Side-chain changes in a minibinder against FabZ

The starting design is an 87-residue minibinder with three helices, modelled against the 3-hydroxyacyl-[acyl-carrier-protein] dehydratase FabZ from Planctomycetota. Its third helix supplies most of the interface. Every structure here is computed rather than measured, so every effect on binding is a prediction.

Target sequence: MKSLTQEQIKEQIPHRDPFLWLDEVVEMNETSIHAKKLITDDLDVFRGHYPNFPILPGVLQCEAAFQAGAVLIAQILETGTGEVPVVTRLNNVQFRKMVRPGDTLDIEVELTEQLSNAFFLKGKVSVSGKVTVRLEFACSAANPSA

Starting binder sequence: GADEIFKEASQFLKNLKVDFLMRLPDVTEEEYDEAFQLAYNILRKHVPEEEILLLGTSSEEFLKQGILFFHNIATYIAVIRREKAQQ

A model of the two together, with the target as the first chain:
Amino acid sequence: MKSLTQEQIKEQIPHRDPFLWLDEVVEMNETSIHAKKLITDDLDVFRGHYPNFPILPGVLQCEAAFQAGAVLIAQILETGTGEVPVVTRLNNVQFRKMVRPGDTLDIEVELTEQLSNAFFLKGKVSVSGKVTVRLEFACSAANPSA
Amino acid sequence: GADEIFKEASQFLKNLKVDFLMRLPDVTEEEYDEAFQLAYNILRKHVPEEEILLLGTSSEEFLKQGILFFHNIATYIAVIRREKAQQ
């Protein structure tokens, strides 16, 4: 099991502010990752979603899960190939609870199967032990230059 | 048939761009268009094109495709920015 700071996350995936949706990895191994993201009140999305009633859109909770999955997959991919995972399928998305400023996301993603360059994952996002999003998704390793 | 599907796909893609740029105002249209093209070309290698173009018209399918495209486009904007910084 290992942990990553945000700077170490940046070494694994290309995402940067304002696209980086992970603050840290609290622990991970070869098949699972647990990351965190503090939801602050100054996020640009809250200007429109919703005025006077800020709620984090479910799409950004899924984005956090996808980025956690990308960190996990990066451990499997050889460095220097230029391969970056692309999300190819999203299944069984369940939005259960609202997320508001002040909440910290716990993002847990598990690699359930790998077939060649195809990766299959399950994700769970929670706040204070209560699930806000569940999802299943597939990724493929891809080189943008190919 | 195909004409209706093409019109729906075109409208979905226009709405996706507007929504993305509203949520991430530091992204330029040029960056979006380049990243979209990269993401689409890669997706075509792994997903039947009719699934990318939303041949299923339910609200659930539109939501799922929006979530998927948001991530893939954001990822390739990040890649494009890193590559340009290395030139």

Along the binder's third helix, Ile67, Phe70 and His71 face a helical patch of the target that includes Val59, Glu63 and Phe66. Binder Lys64, Leu68 and Asn72 follow the target strand running from Val86 to Asn91, which the second helix also touches. The first helix and the loop after it lean on target Phe19. Below, residues belong to the binder unless assigned to the target, and the starting design is the current lead as we begin.

1. Problem: Were the binder to carry Phe20Leu+Val47Tyr+Phe70Arg, how would it fare against the current lead? Solution: Likely worse, so the starting design stays. In that design, Phe20 rests on target Phe19, loop residue Val47 on target Thr88, and Phe70 on target Val59, Leu60 and Glu63. The variant has no reliable pose from which to read new contacts. Arginine may suit the nonpolar part of that patch poorly despite the nearby glutamate, but the other changes could share the blame.

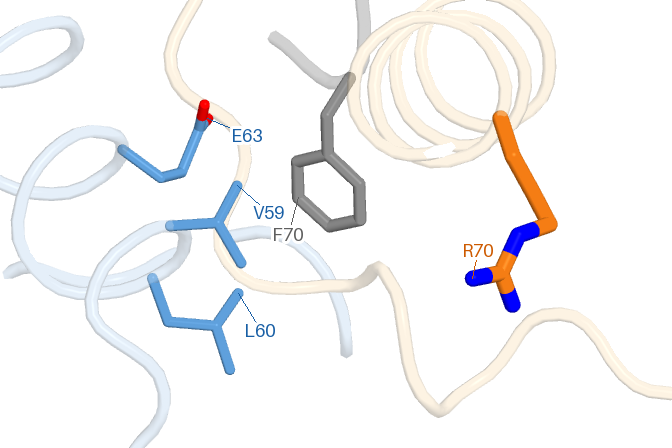
Phe70Arg overlaid on the earlier pose near target Val59, Leu60 and Glu63, with the old side chain gray, the new one orange and target residues blue. These views use one predicted model apiece and draw its polar contacts as dashes; some don't hold up in repeat predictions, and the text doesn't count them.

2. Problem: Is there any binding benefit from Arg23Ile+Lys64Gln? Solution: Yes, a large predicted benefit, and this variant becomes the current lead. In the first helix, Arg23 only grazes target Val59, whereas Ile23 settles against target Leu60. Gln64 keeps lysine's contact with target Leu90, adds target Asn91 and Val93, and hydrogen-bonds to the backbone of target Asn92 and Val93. An amide can both donate and accept hydrogen bonds, which suits exposed backbone, while isoleucine suits a nonpolar neighbour. Both changes plausibly contribute.

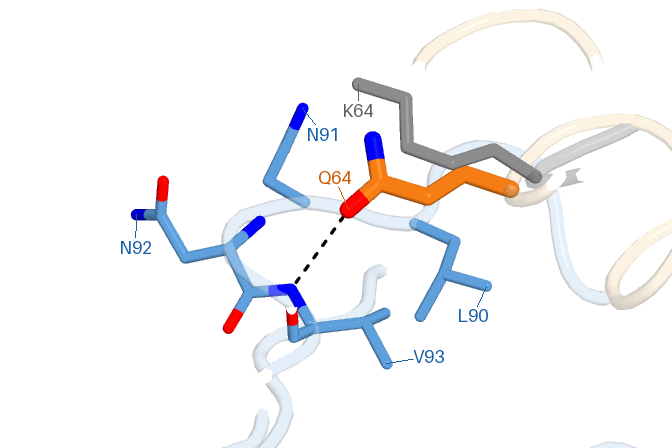
Lys64Gln beside target Leu90, Asn91, Asn92 and Val93.

3. Problem: Is Leu38Val+Glu51Gln+Ile67Arg likely to gain or lose affinity? Solution: It is predicted to lose a great deal, and is dropped. In the current lead, Leu38 in the second helix just brushes target Pro144, and loop residue Glu51 has no steady partner. Ile67, however, nestles among target Val59, Cys62, Phe66, Leu90 and Phe95. The variant cannot be placed confidently, and forcing a charge into that hydrophobic pocket is the likeliest reason.

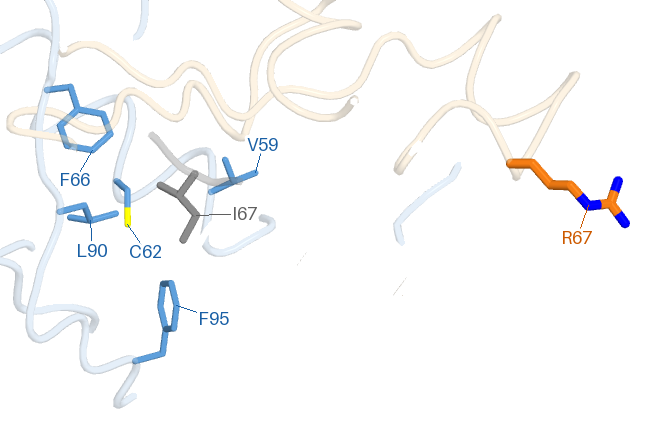
Ile67Arg overlaid on the earlier pose among target Val59, Cys62, Phe66, Leu90 and Phe95.

4. Problem: What does Gln64Met+Leu68Tyr+Ile77Tyr do to target engagement? Solution: Much weaker engagement is predicted, so the current lead stands. All three positions lie on the third helix, and no dependable pose emerges. Methionine cannot reproduce the hydrogen bonds of Gln64. The tyrosines may also be too bulky where Leu68 meets target Val87, Thr88 and Arg89, or where Ile77 meets target Phe19.

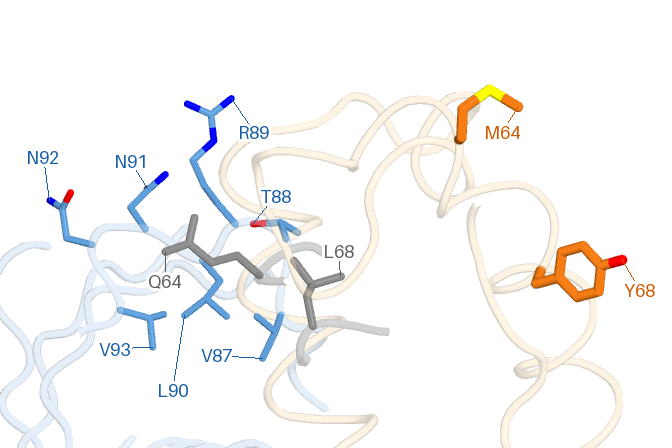
Gln64Met+Leu68Tyr overlaid on the earlier pose along target Val87 through Val93.

5. Problem: Does Val27Met+Val47His favour binding or disfavour it? Solution: It strongly disfavours predicted binding and is set aside. Both valines sit in loops, Val27 against target Phe19 and Val47 against target Thr88. Where their replacements lie is uncertain. These sites may need compact side chains, though the pair does not tell us which matters more.

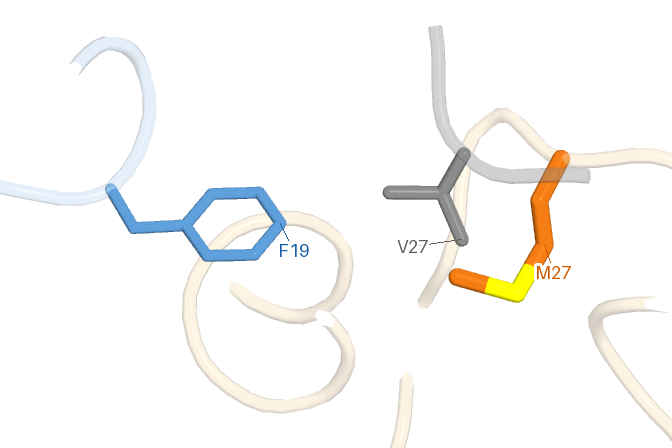
Val27Met overlaid on the earlier pose next to target Phe19.

6. Problem: How would a binder carrying Ile42Phe+Leu63Ala+Phe70Leu compare with the current lead? Solution: Likely far worse, so nothing is kept. Ile42 in the second helix contacts target Val86, Leu63 in the third skims target Phe95, and Phe70 covers target Val59 and Leu60. Every replacement is nonpolar, yet the variant finds no convincing placement. Shape may be the trouble, perhaps through a ring at position 42 crowding the target strand.

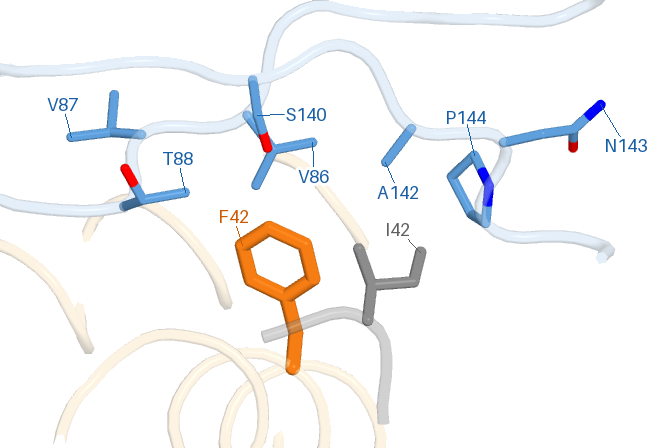
Ile42Phe with nearby target residues including Val86, Thr88, Ala142 and Pro144.

7. Problem: Does Leu24Arg+Leu43Lys+Gln64Leu bring any binding benefit? Solution: None. It is a large predicted liability and is discarded. Loop residue Leu24 lies on target Phe19, and Leu43 in the second helix lies on target Val86 and Thr88. Without a trustworthy new pose, we can only infer the cause: charges arrive at largely nonpolar contacts, while position 64 loses the amide that bonds to target backbone.

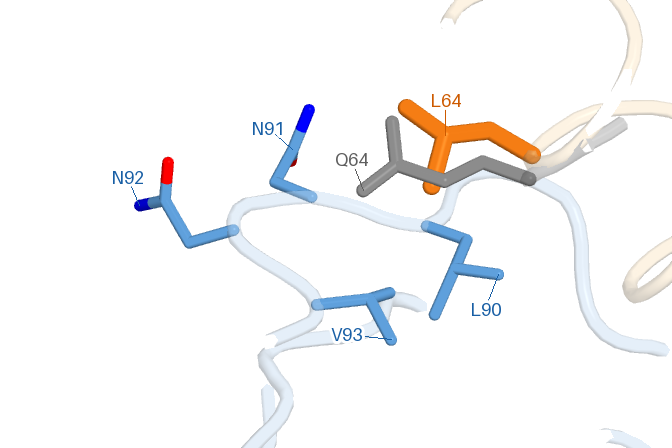
Gln64Leu beside target Leu90, Asn91, Asn92 and Val93.

8. Problem: Should we expect Gln64His+Leu68Trp+Asn72Trp to gain or lose affinity? Solution: A heavy loss is expected, and the current lead remains. The original side chains line up along target Val86 through Val93, with Gln64 bonding to backbone at one end and Asn72 to the backbone of target Val87 at the other. The variant's position is unresolved. Large rings probably disrupt both the close fit and the hydrogen-bond geometry.

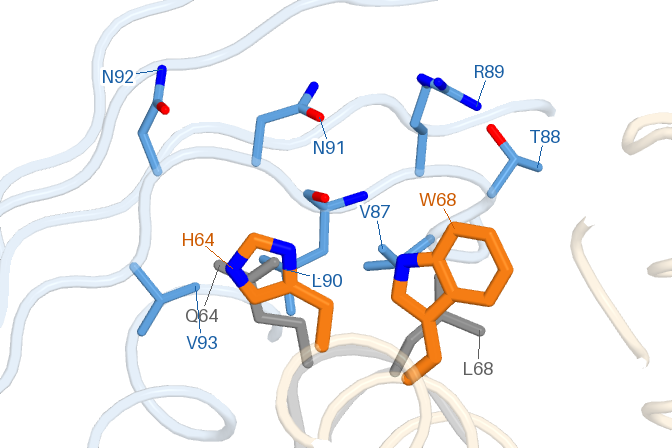
Gln64His+Leu68Trp along target Val87 through Val93.

9. Problem: What consequence does Asp19Leu+Leu24Tyr+Leu68Val have for engagement? Solution: Stronger engagement is predicted, and all three changes are carried forward. Where Leu24 touches target Phe19, Tyr24 also reaches target Pro18 and hydrogen-bonds to target Trp21. Val68 retains target Val87 and Arg89 but trades target Thr88 for Leu90. Position 19, in the first helix, has no steady contact either way. Elsewhere, Gln64 gains a bond to the backbone of target Leu90, while Leu43 and Asn72 lose some packing. Tyrosine's ring and hydroxyl offer one explanation, and the smaller valine may help the helix settle.

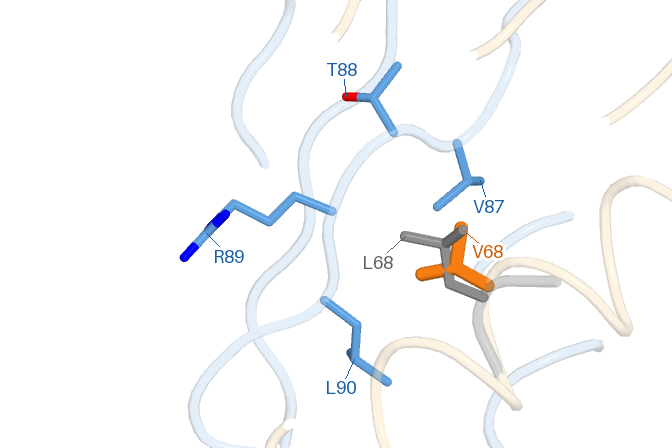
Leu68Val against target Val87, Thr88, Arg89 and Leu90.

10. Problem: Is binding favoured or disfavoured by Asp3Glu+Leu38Glu+His46Leu? Solution: Favoured, by prediction, making this variant the current lead. In the second helix, His46 touches only target Ser140, whereas Leu46 spreads across target Val86, Thr88, Ser140 and Ala142. Val68 also picks up target Thr88. Positions 3 and 38 make no lasting contact before or after, so leucine's fit on these small, uncharged strand residues is the natural inference, although it is not tested alone.

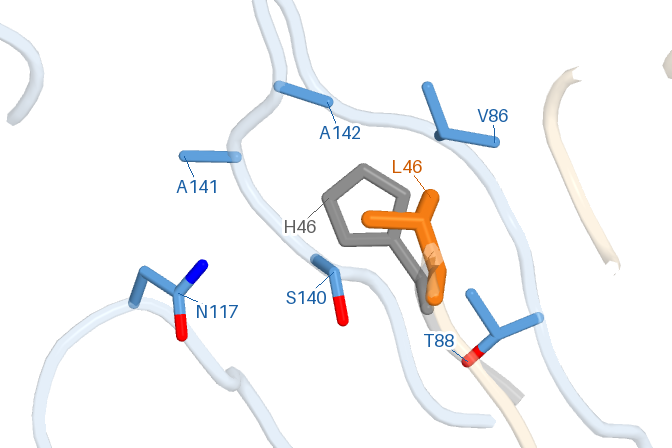
His46Leu with nearby target residues including Val86, Thr88, Ser140 and Ala142.

11. Problem: With Gln11Gly+Phe69Trp+Tyr76Leu, how would the binder fare? Solution: Likely on par with the current lead, which stays. Position 11 in the first helix and position 69 in the third have no steady target partner in either form. Nor does Tyr76 at this stage, and Leu76 scarcely reaches target Pro144. Packing gained and lost elsewhere seems to balance.

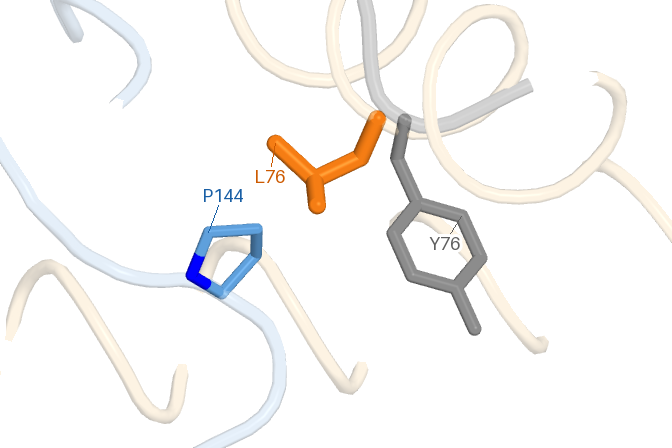
Tyr76Leu near target Pro144.

12. Problem: Is there any binding benefit from Asp26Asn+Thr57Ser? Solution: Neither benefit nor harm is predicted, and the changes are not adopted. Asp26 brushes target Pro18, Asn26 brushes target Asp44 instead, and position 57 holds no contact. These are conservative loop changes at the margins. Lys45 gains a hydrogen bond to the backbone of target Ala146, with no evident payoff.

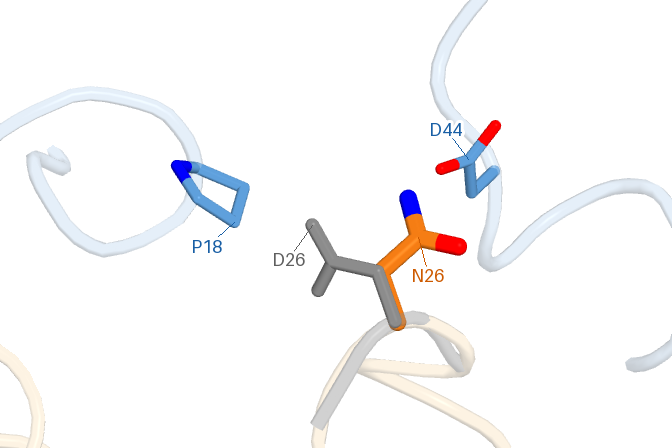
Asp26Asn near target Pro18 and Asp44.

13. Problem: Is affinity likely to rise or fall with Val47Gln+Asn72Phe? Solution: It is predicted to fall sharply, leaving the current lead in place. No clear bound arrangement appears. Phenylalanine cannot make the side-chain hydrogen bond from Asn72 to the backbone of target Val87, and glutamine is longer and more polar than the valine resting on target Thr88. Each variant replacing Val47 so far fares worse, but always with other changes aboard.

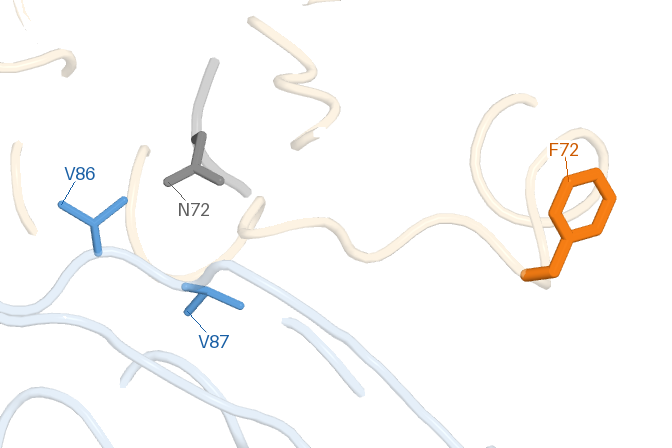
Asn72Phe overlaid on the earlier pose beside target Val86 and Val87.

14. Problem: How does engagement respond to Tyr24Gln+Gln64Lys? Solution: It is predicted to weaken greatly, so the variant is rejected. Gln24 still contacts target Pro18 and Phe19 but loses the hydrogen bond to target Trp21. Lys64 still touches target Leu90 and Val93, but a bond to the backbone of target Asn91 replaces those to target Leu90, Asn92 and Val93. Met22, Ile23 and Val68 also lose packing, and new contacts elsewhere apparently do not compensate. The particular hydrogen bonds seem to matter, though we cannot separate the two changes.

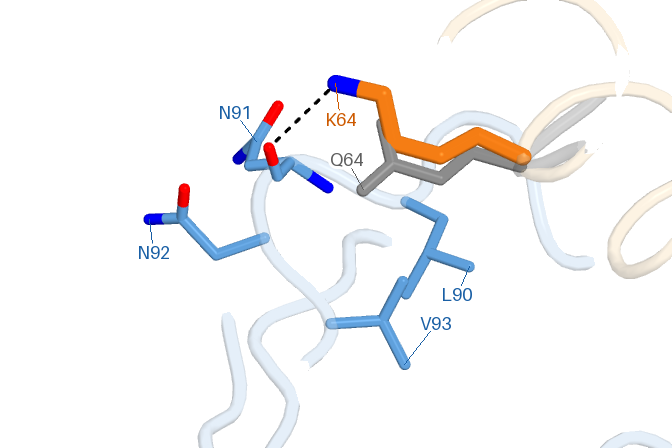
Gln64Lys beside target Leu90, Asn91, Asn92 and Val93.

15. Problem: Does Phe69Trp+Phe70Val favour binding or disfavour it? Solution: Neither, the prediction suggests, and the current lead is retained. Position 69 again makes no steady contact. Val70 keeps target Val59 but gives up target Leu60. Elsewhere, Ala74, Tyr76 and Ala78 gain packing as Ile23 and Leu46 lose some. The ring at position 70 therefore looks dispensable here, which casts suspicion on the companions of Phe70Leu in variant 6.

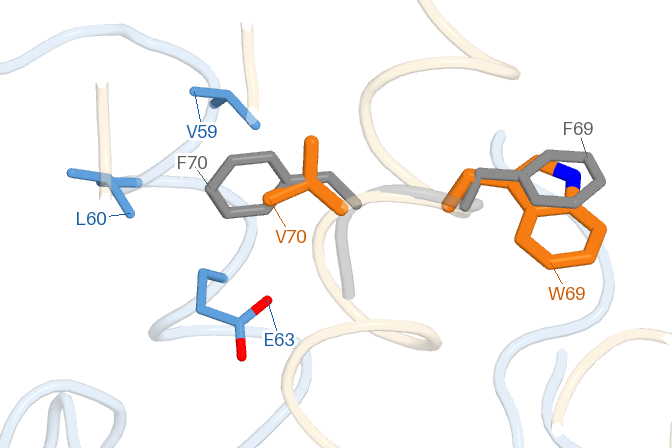
Phe69Trp+Phe70Val with target Val59, Leu60 and Glu63.

16. Problem: Were the binder to carry Leu13Ile+Val18Lys+Gln86Ala, where would it stand? Solution: Likely level with the current lead, which is kept. Positions 13 and 18 in the first helix and 86 at the end of the third have no stable contact before or after, consistent with the outcome. The bond from Lys45 to the backbone of target Ala146 reappears, again without apparent advantage.

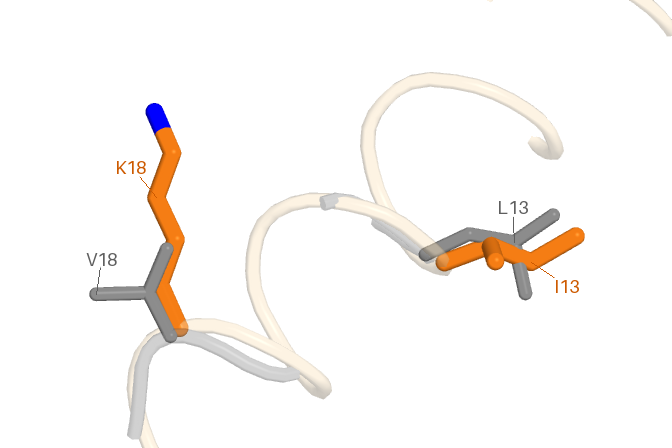
Leu13Ile+Val18Lys, with no target residue close enough to be drawn.

The best design overall is variant 10, which differs from the start by Asp3Glu+Asp19Leu+Arg23Ile+Leu24Tyr+Leu38Glu+His46Leu+Lys64Gln+Leu68Val. Its predicted binding is far better than the starting design's, and its interface is modelled with confidence.

Final binder sequence: GAEEIFKEASQFLKNLKVLFLMIYPDVTEEEYDEAFQEAYNILRKLVPEEEILLLGTSSEEFLQQGIVFFHNIATYIAVIRREKAQQ

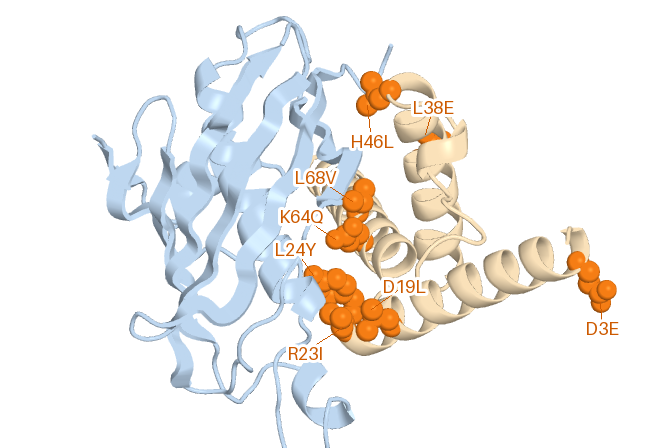
The final complex, with the target pale blue, the binder pale orange and side chains that differ from the start as orange spheres.

What, then, does this target want? The predictions favour a third helix that pairs hydrophobic packing with well-placed hydrogen bonds. Ile67 fills the nonpolar pocket, and position 70 beside it accepts phenylalanine or valine. The amides of Gln64 and Asn72 bond to target backbone, with a modest aliphatic residue between them at 68. His71 and Thr75 bond to target Glu63 and His15, respectively, though neither is varied.

Around that helix, the predictions favour nonpolar Ile23 near target Leu60, Tyr24 reaching target Trp21, Val27 on target Phe19, and aliphatic side chains at 42, 43, 46 and 47 over target Val86 and Thr88. They disfavour variants that put charge into nonpolar contacts, place large rings at 42, 68 or 72, or remove the backbone-binding amides. Because the changes always come in groups, each single-position preference remains an inference.